Target, amicyanin from Variovorax (possibly a single domain of it): MNRVSFGGASPRARALRGVVLGTLATFVSLAAHAASVATVDINKFMFMPMEITVAPGTTVRWINHDETPHTVISRDKTKLFVSKAMDTDDKFEFVFAKEGDYTYVCSVHPFMTGVVHVRKQ

Starting binder, a 126-residue nanobody: QVQLVESGGGPVEAGGSLRLSCAASGRTSDILVLAWFRQAPGKEREFLSVLIPIINEASIADSVKGRFTMSRDPAKITVYLQMNGLKPEDTAVYYCAANRGSLARGVDAPEQYNDWGQGTQVTVSS

Predicted structure:
């Protein structure tokens, strides 16, 4: 009869639980207000959507999906933003801090127009 | 690189007028916008105006609207700042600046301008 040896109470050396006077790193979850990002797709010689409304502080991101280069150039009275030529898959971003209506165009295709409305709420 | 040279500054009496010029040279085809800034002693650079050549449109800062006008020579990359009704508080060094990349943080942010002229002094006596 072969004995099953589940023997050996190895001494369970429990590591003493040191009381860690830890600085509780209070993860103050500042619910960081995730910065808003709104996307405008440039496709088929159009800004899609052509009109958007965003809150102040929103980042608007343009992405060119066309093979033809396009631009995003402010035509409102403030002239706030100017992109370089955007090749396929290029992105341009602008943070809209102030309320207002911001018209823009593609300088290569002036019939391509869009508007960003910046409004509280 | 783009080189910018301002001219047309100098002393002027209050109520007077000056026209500043900025001549651009070098890789001028890379220029997206041209701007005027000014810096009074002990102050940060103040945005005055911007011109976007490809759409031939300009904007003027509210602080000088109605007195200052920005324009360009259509035959070359030369821009002008026409300053009318000058006041002692307009005393500053006036700078021309150019951006050659996208303007993603607003046309009024000096740190977005790649090229700067050496400046021209405007001194308005009372």
């Amino acid at each position: 009869m072969n004995r099953v040896s589940f023997g050996g109470a190895s001494p369970r050396a429990r590591a003493l639980r040191g009381v860690v006077l830890g600085t509780l790193a209070t993860f103050v979850s500042l619910a960081a207000h995730a910065a808003s990002v709104a996307t405008v797709d440039i496709n088929k010689f159009m800004f899609m959507p052509m009109e958007i409304t965003v809150a102040p502080g929103t980042t608007v991101r343009w992405i060119n999906h066309d093979e033809t280069p396009h631009t995003v150039i402010s035509r409102d009275k403030t002239k706030l933003f100017v992109s370089k030529a955007m090749d396929t898959d290029d992105k341009f971003e602008f943070v809209f801090a102030k309320e207002g209506d911001y018209t823009y165009v593609c300088s290569v295709h002036p019939f391509m127009t869009g508007v960003v409305h910046v409004r509280k709420q | 690189q783009v080189q910018l040279v301002e001219s047309g500054g100098g002393p002027v009496e209050a109520g007077g007028s000056l026209r500043l010029s900025c001549a651009a040279s070098g890789r001028t085809s890379d220029i997206l916008v041209l701007a005027w800034f000014r810096q009074a002693p002990g102050k940060e650079r103040e945005f005055l105006s911007v011109l976007i050549p490809i759409i031939n449109e300009a904007s003027i800062a509210d602080s000088v609207k109605g007195r200052f006008t920005m324009s360009r020579d259509p035959a070359k990359i030369t821009v002008y700042l026409q300053m009318n009704g000058l006041k002692p508080e307009d005393t500053a060094v006036y700078y021309c600046a150019a951006n050659r990349g996208s303007l993603a943080r607003g046309v009024d942010a000096p740190e977005q301008y790649n090229d700067w002229g050496q400046g021209t002094q405007v001194t308005v006596s009372s």

The site comprised target loop residues I73–R75, K77–K84 and S107, together with strand residues F92–F94. Numbering is sequential along each chain rather than by an antibody scheme. All structures and binding effects described here were computed, and none was measured.

In the starting binder, CDR1 residues L32 and V33 met target V82, while CDR2 isoleucines 52, 54 and 55 together covered I73, K79, V82 and S107. Binder E57 formed salt bridges with target R75 and K79. In CDR3, L103 and V107 made backbone-to-backbone hydrogen bonds with target V82 and L80, respectively.

## Candidate 1

With L32I+S59I in place, predicted binding was far weaker than for the parent sequence, the starting binder. Binder L32 had rested against target V82 and K84, and S59 had hydrogen-bonded to the K77 backbone while touching K79. Isoleucine branches close to the backbone and lacks serine's hydroxyl, so either change could have spoiled the fit. No reliable complex emerged.

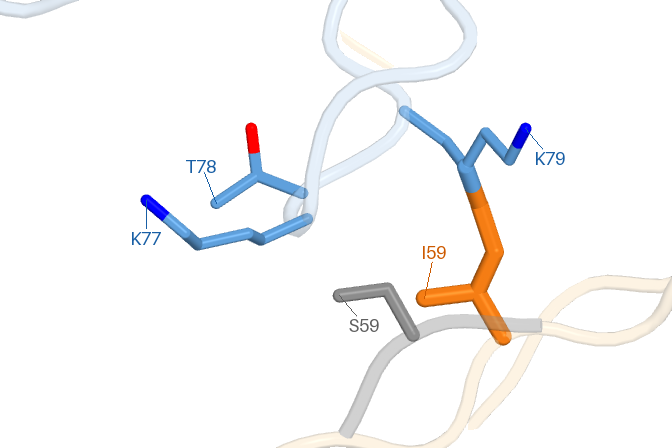
S59I beside target K77, T78 and K79, with the old side chain gray, the new one orange and the target's residues blue. In every panel, a dashed line is a polar contact in that particular model; the description keeps to bonds found in a majority of the models.

## Candidate 2

The affinity prediction for L32D+S59V showed a steep decline from the parent sequence. Aspartate put a charge where binder L32 had met hydrophobic target V82, and valine removed the hydroxyl near the K77 backbone. Both were plausible liabilities, but the binder could not be placed with confidence.

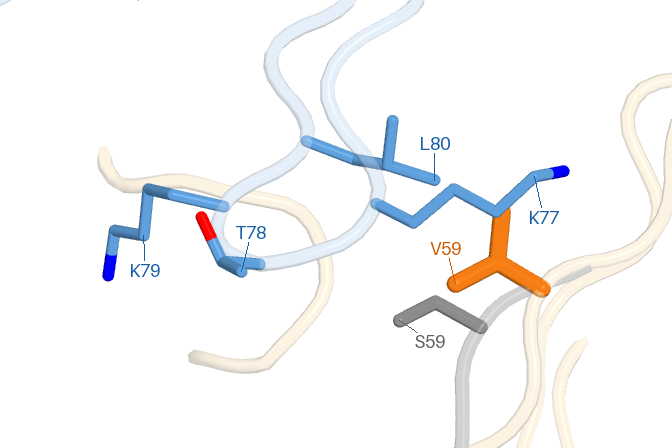
S59V beside target K77–L80.

## Candidate 3

Model output for S102N+A104D indicated improved binding. Binder N102 kept serine's hydrogen bond to the target K84 backbone and its contact with F92, while trading contact with S83 for K84. D104 settled against F92, which alanine had only grazed. The longer side chains may have filled this edge better, though their contributions were not separated. This became the parent sequence.

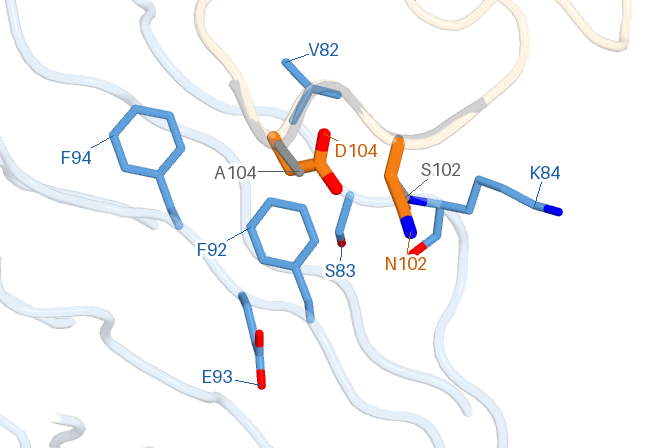
S102N+A104D beside target V82–K84 and F92–F94.

## Candidate 4

With N99H+L103I in place, binding was predicted to be stronger than for the parent sequence. Binder I103 retained leucine's contact and backbone hydrogen bond with target V82 and also reached F81, suggesting that its branching suited this hydrophobic patch. Neither residue at 99 touched the target consistently. Although N102 lost its packing against K84 and D104 loosened from F92, both substitutions were carried forward.

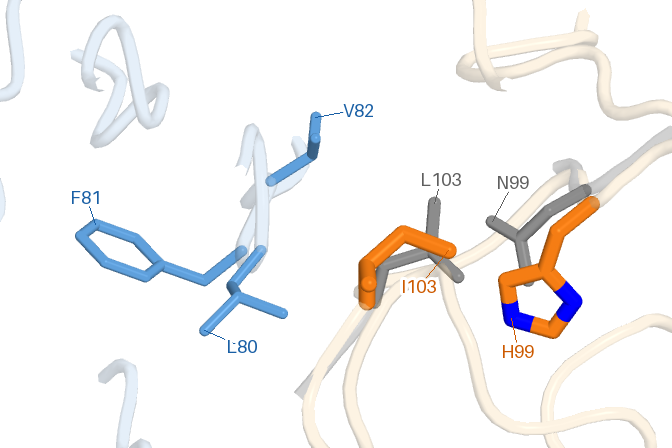
L103I+N99H, with target L80, F81 and V82.

## Candidate 5

Predicted affinity for G101W+G106V fell far below that of the parent sequence. Binder G101 had skimmed target K84, and G106 had skimmed L80 and F94. The model gave no dependable arrangement for the variant. Added bulk may have crowded the site or prevented CDR3 from adopting turns that glycine permits.

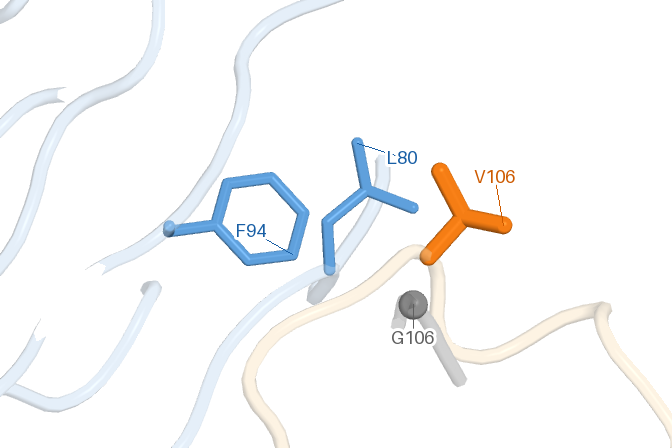
G106V near target L80 and F94, overlaid on the parent's pose.

## Candidate 6

For D104E+V107Y, the model returned severely impaired binding. Binder D104 had only brushed target F92–F94, whereas V107 had nestled against K79 and L80 and paired with the L80 backbone. A tyrosine ring might not fit there, but the position of the binder was too uncertain to show this or to clear glutamate.

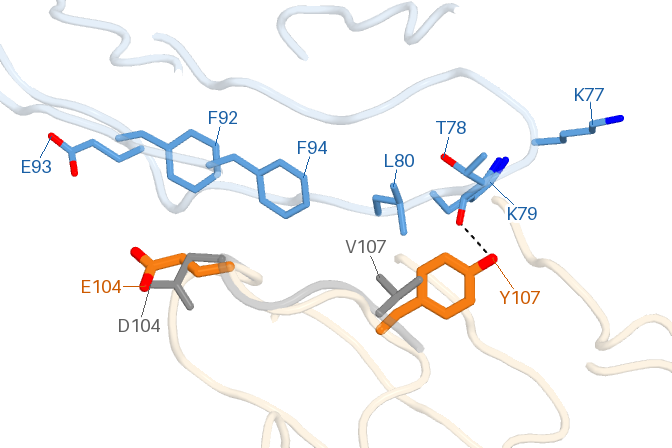
V107Y+D104E beside target K77–L80 and F92–F94.

## Candidate 7

With D104A+A109V in place, predicted binding was about the same as for the parent sequence, which was retained. Binder A104 grazed target F92–F94 just as aspartate had, and position 109 made no lasting contact in either form. The acid at 104 appeared dispensable, unless the two substitutions offset each other.

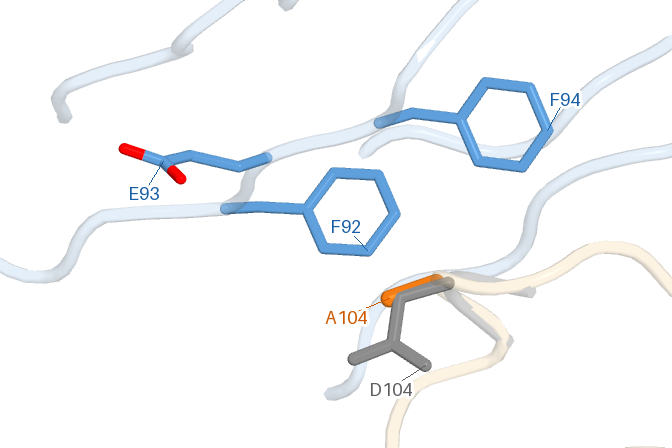
D104A beside target F92, E93 and F94.

## Candidate 8

The affinity estimate for I103L+R105Y dropped sharply from the parent sequence, and no trustworthy complex was obtained. Binder I103 had touched target F81 and V82, while R105 had lain at the fringe of F94. Leucine had been accommodated at 103 in earlier designs, so suspicion fell more on tyrosine, although it was not tested alone.

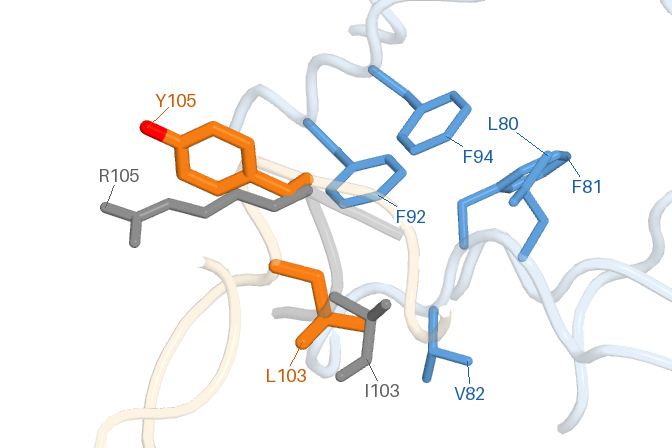
I103L+R105Y beside target L80–V82, F92 and F94.

## Candidate 9

Model output for V50W+I52Q indicated greatly impaired binding, with the binder's placement unresolved. Binder V50 had made marginal contact with target K79, and I52 had bridged I73, K79 and V82. Glutamine brought a polar amide to that largely hydrophobic surface, and tryptophan may have crowded it.

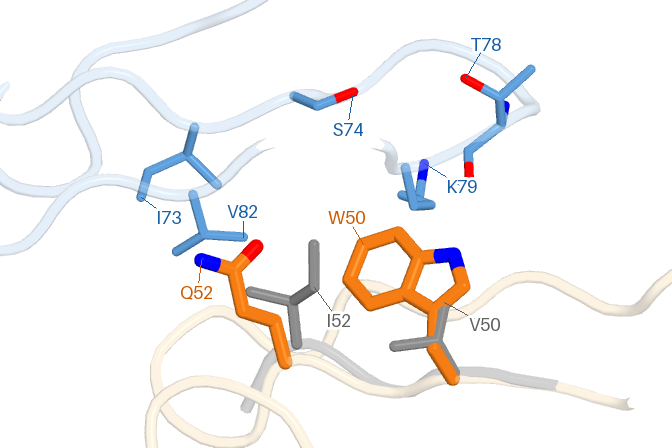
I52Q+V50W near target I73, K79 and V82, overlaid on the parent's pose.

## Candidate 10

With I52V+N102S in place, computed binding was much weaker than for the parent sequence. Binder V52, one carbon smaller than isoleucine, kept target V82 but lost I73 and K79. S102 recovered its original contacts with S83 and F92 and held the hydrogen bond to the K84 backbone. Lost packing at 52 seemed the likelier cause, though the reversion at 102 could have contributed.

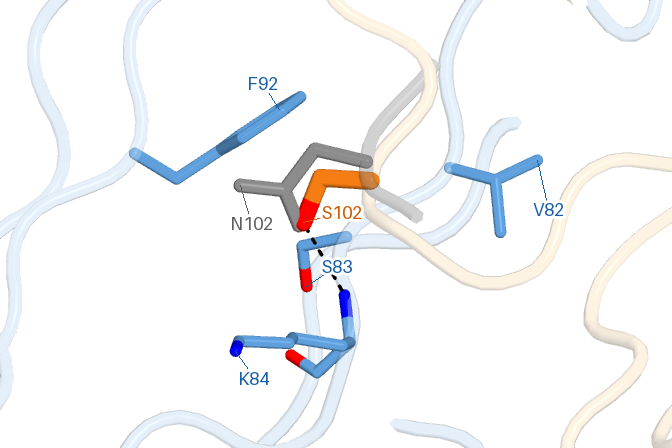
N102S beside target V82–K84 and F92.

## Candidate 11

Predicted affinity for S59R+I103S declined steeply from the parent sequence, and the model settled on no credible complex. Arginine placed a long cation where binder S59 had bonded to the target K77 backbone, amid basic R75, K77 and K79. Serine removed the hydrocarbon with which I103 had covered F81 and V82. Repulsion, lost packing or both could have been responsible.

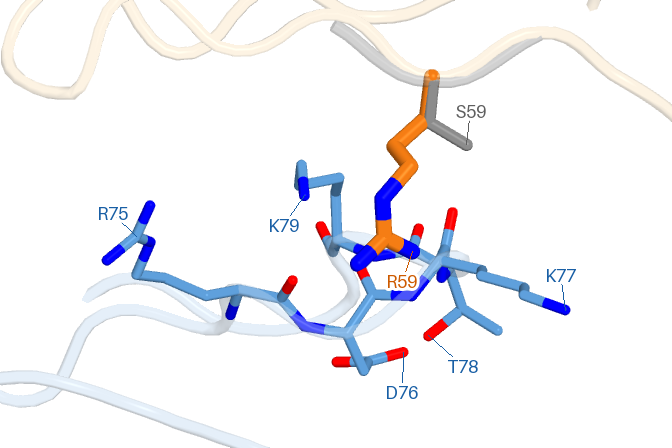
S59R near target R75–K79, overlaid on the parent's pose.

## Candidate 12

For A109V+N114D, the model predicted improved binding. Neither binder position contacted the target steadily before or after, so the contacts did not explain the gain. A109V had brought no net change alongside D104A, which hinted at a role for N114D, perhaps through CDR3 shape or added negative charge, without isolating it. This became the parent sequence.

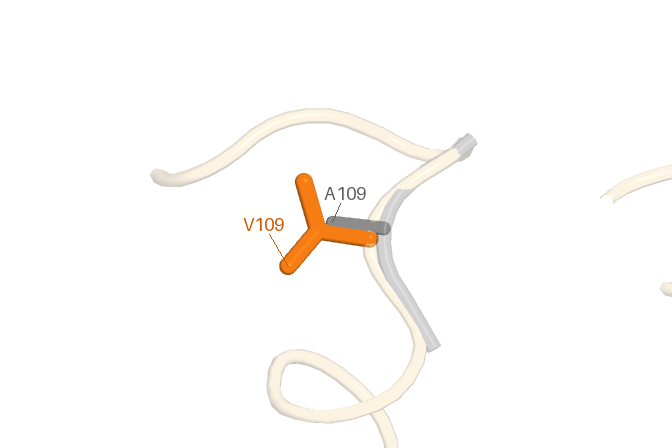
A109V, with no target residue close enough to be drawn.

## Candidate 13

With D104R+Q112E in place, binding was predicted to be weaker than for the parent sequence, which was kept. Binder R104 remained peripheral, brushing target V95 as well as F92–F94, and position 112 stayed without stable contacts. Elsewhere, binder N102 gained target S83 while I103 lost F81. A small shift in CDR3 may therefore have cost hydrophobic contact.

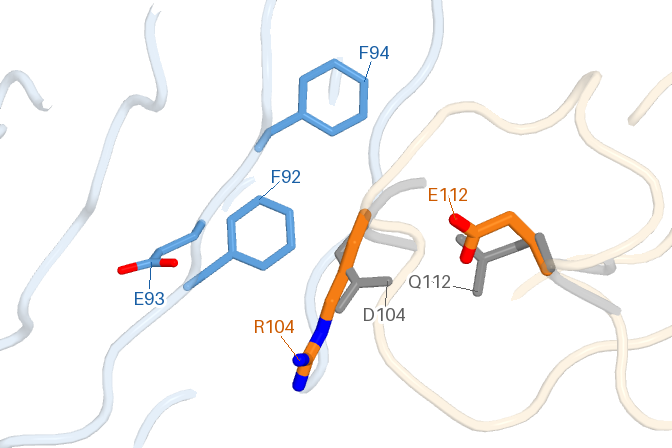
D104R+Q112E, with target F92, E93 and F94.

## Candidate 14

The affinity prediction for S59Q+R105I showed a large decline from the parent sequence. Yet binder Q59 preserved serine's contacts and added a hydrogen bond to the target K79 backbone, while I105 grazed F94 as arginine had. The contacts did not account for the loss. Glutamine's size or an indirect role of R105 might have mattered.

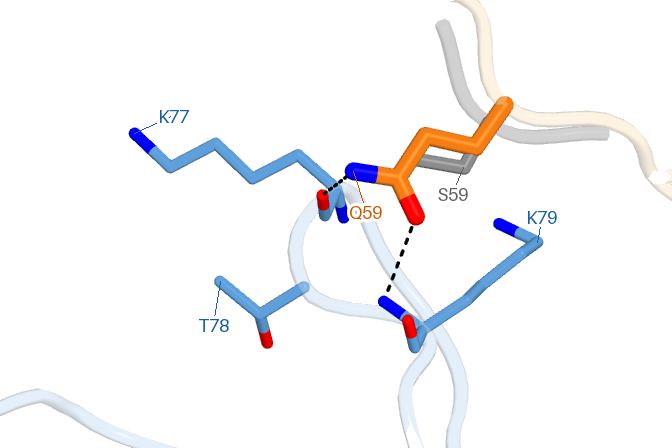
S59Q beside target K77, T78 and K79.

## Candidate 15

Model output for I54Y+N102Y indicated heavily impaired binding, with no well-defined complex. Binder I54 had leaned on target S107, and N102 had touched F92 while bonding to the K84 backbone. Either ring may have been too large, and tyrosine at 102 was unlikely to reproduce the bond geometry of a short polar residue.

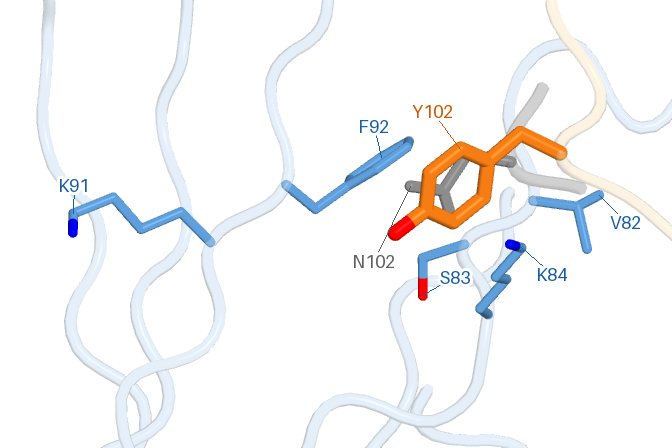
N102Y beside target V82–K84, K91 and F92.

## Final design

The best design was candidate 12, which differed from the start by N99H+S102N+L103I+A104D+A109V+N114D. Its predicted binding was far stronger than the starting binder's, and its interface was modelled with confidence.

Final sequence: QVQLVESGGGPVEAGGSLRLSCAASGRTSDILVLAWFRQAPGKEREFLSVLIPIINEASIADSVKGRFTMSRDPAKITVYLQMNGLKPEDTAVYYCAAHRGNIDRGVDVPEQYDDWGQGTQVTVSS

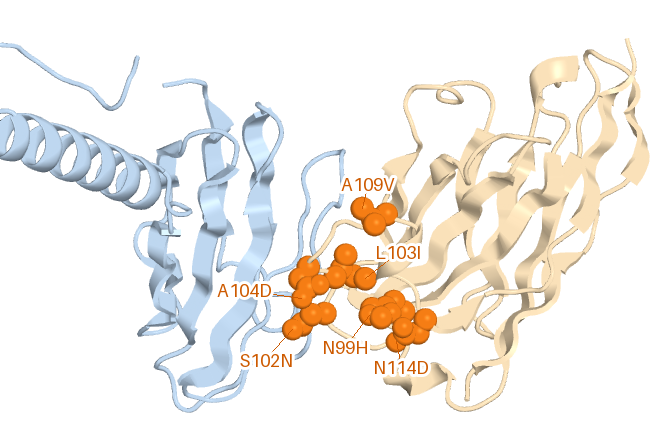
The whole final complex, with the target pale blue, the binder pale orange and side chains that differ from the start as orange spheres.

## What the target wants

The predictions favored aliphatic cover around target V82, supplied by binder L32, V33, I52 and I103. Isoleucine at 52 also reached I73 and K79, and at 103 it reached F81. I54 and I55 extended this cover to S107 and I73, while compact V107 fitted against K79 and L80. Backbone hydrogen bonds from 103 and 107 anchored CDR3.

At the edges, the favored designs had acidic E57 facing target R75 and K79, small polar S59 at the K77 backbone, and short polar N102 at the K84 backbone. Binder 104 accepted alanine or aspartate. H99, V109 and D114 accompanied predicted gains without steady target contacts.

The predictions argued against enlarging S59, shrinking I52 or making it polar, replacing R105 or the glycines at 101 and 106, and introducing aromatic rings at 50, 54, 102 or 107. Because substitutions always came in pairs, and E57, V33 and I55 were never varied, these preferences remained inferences.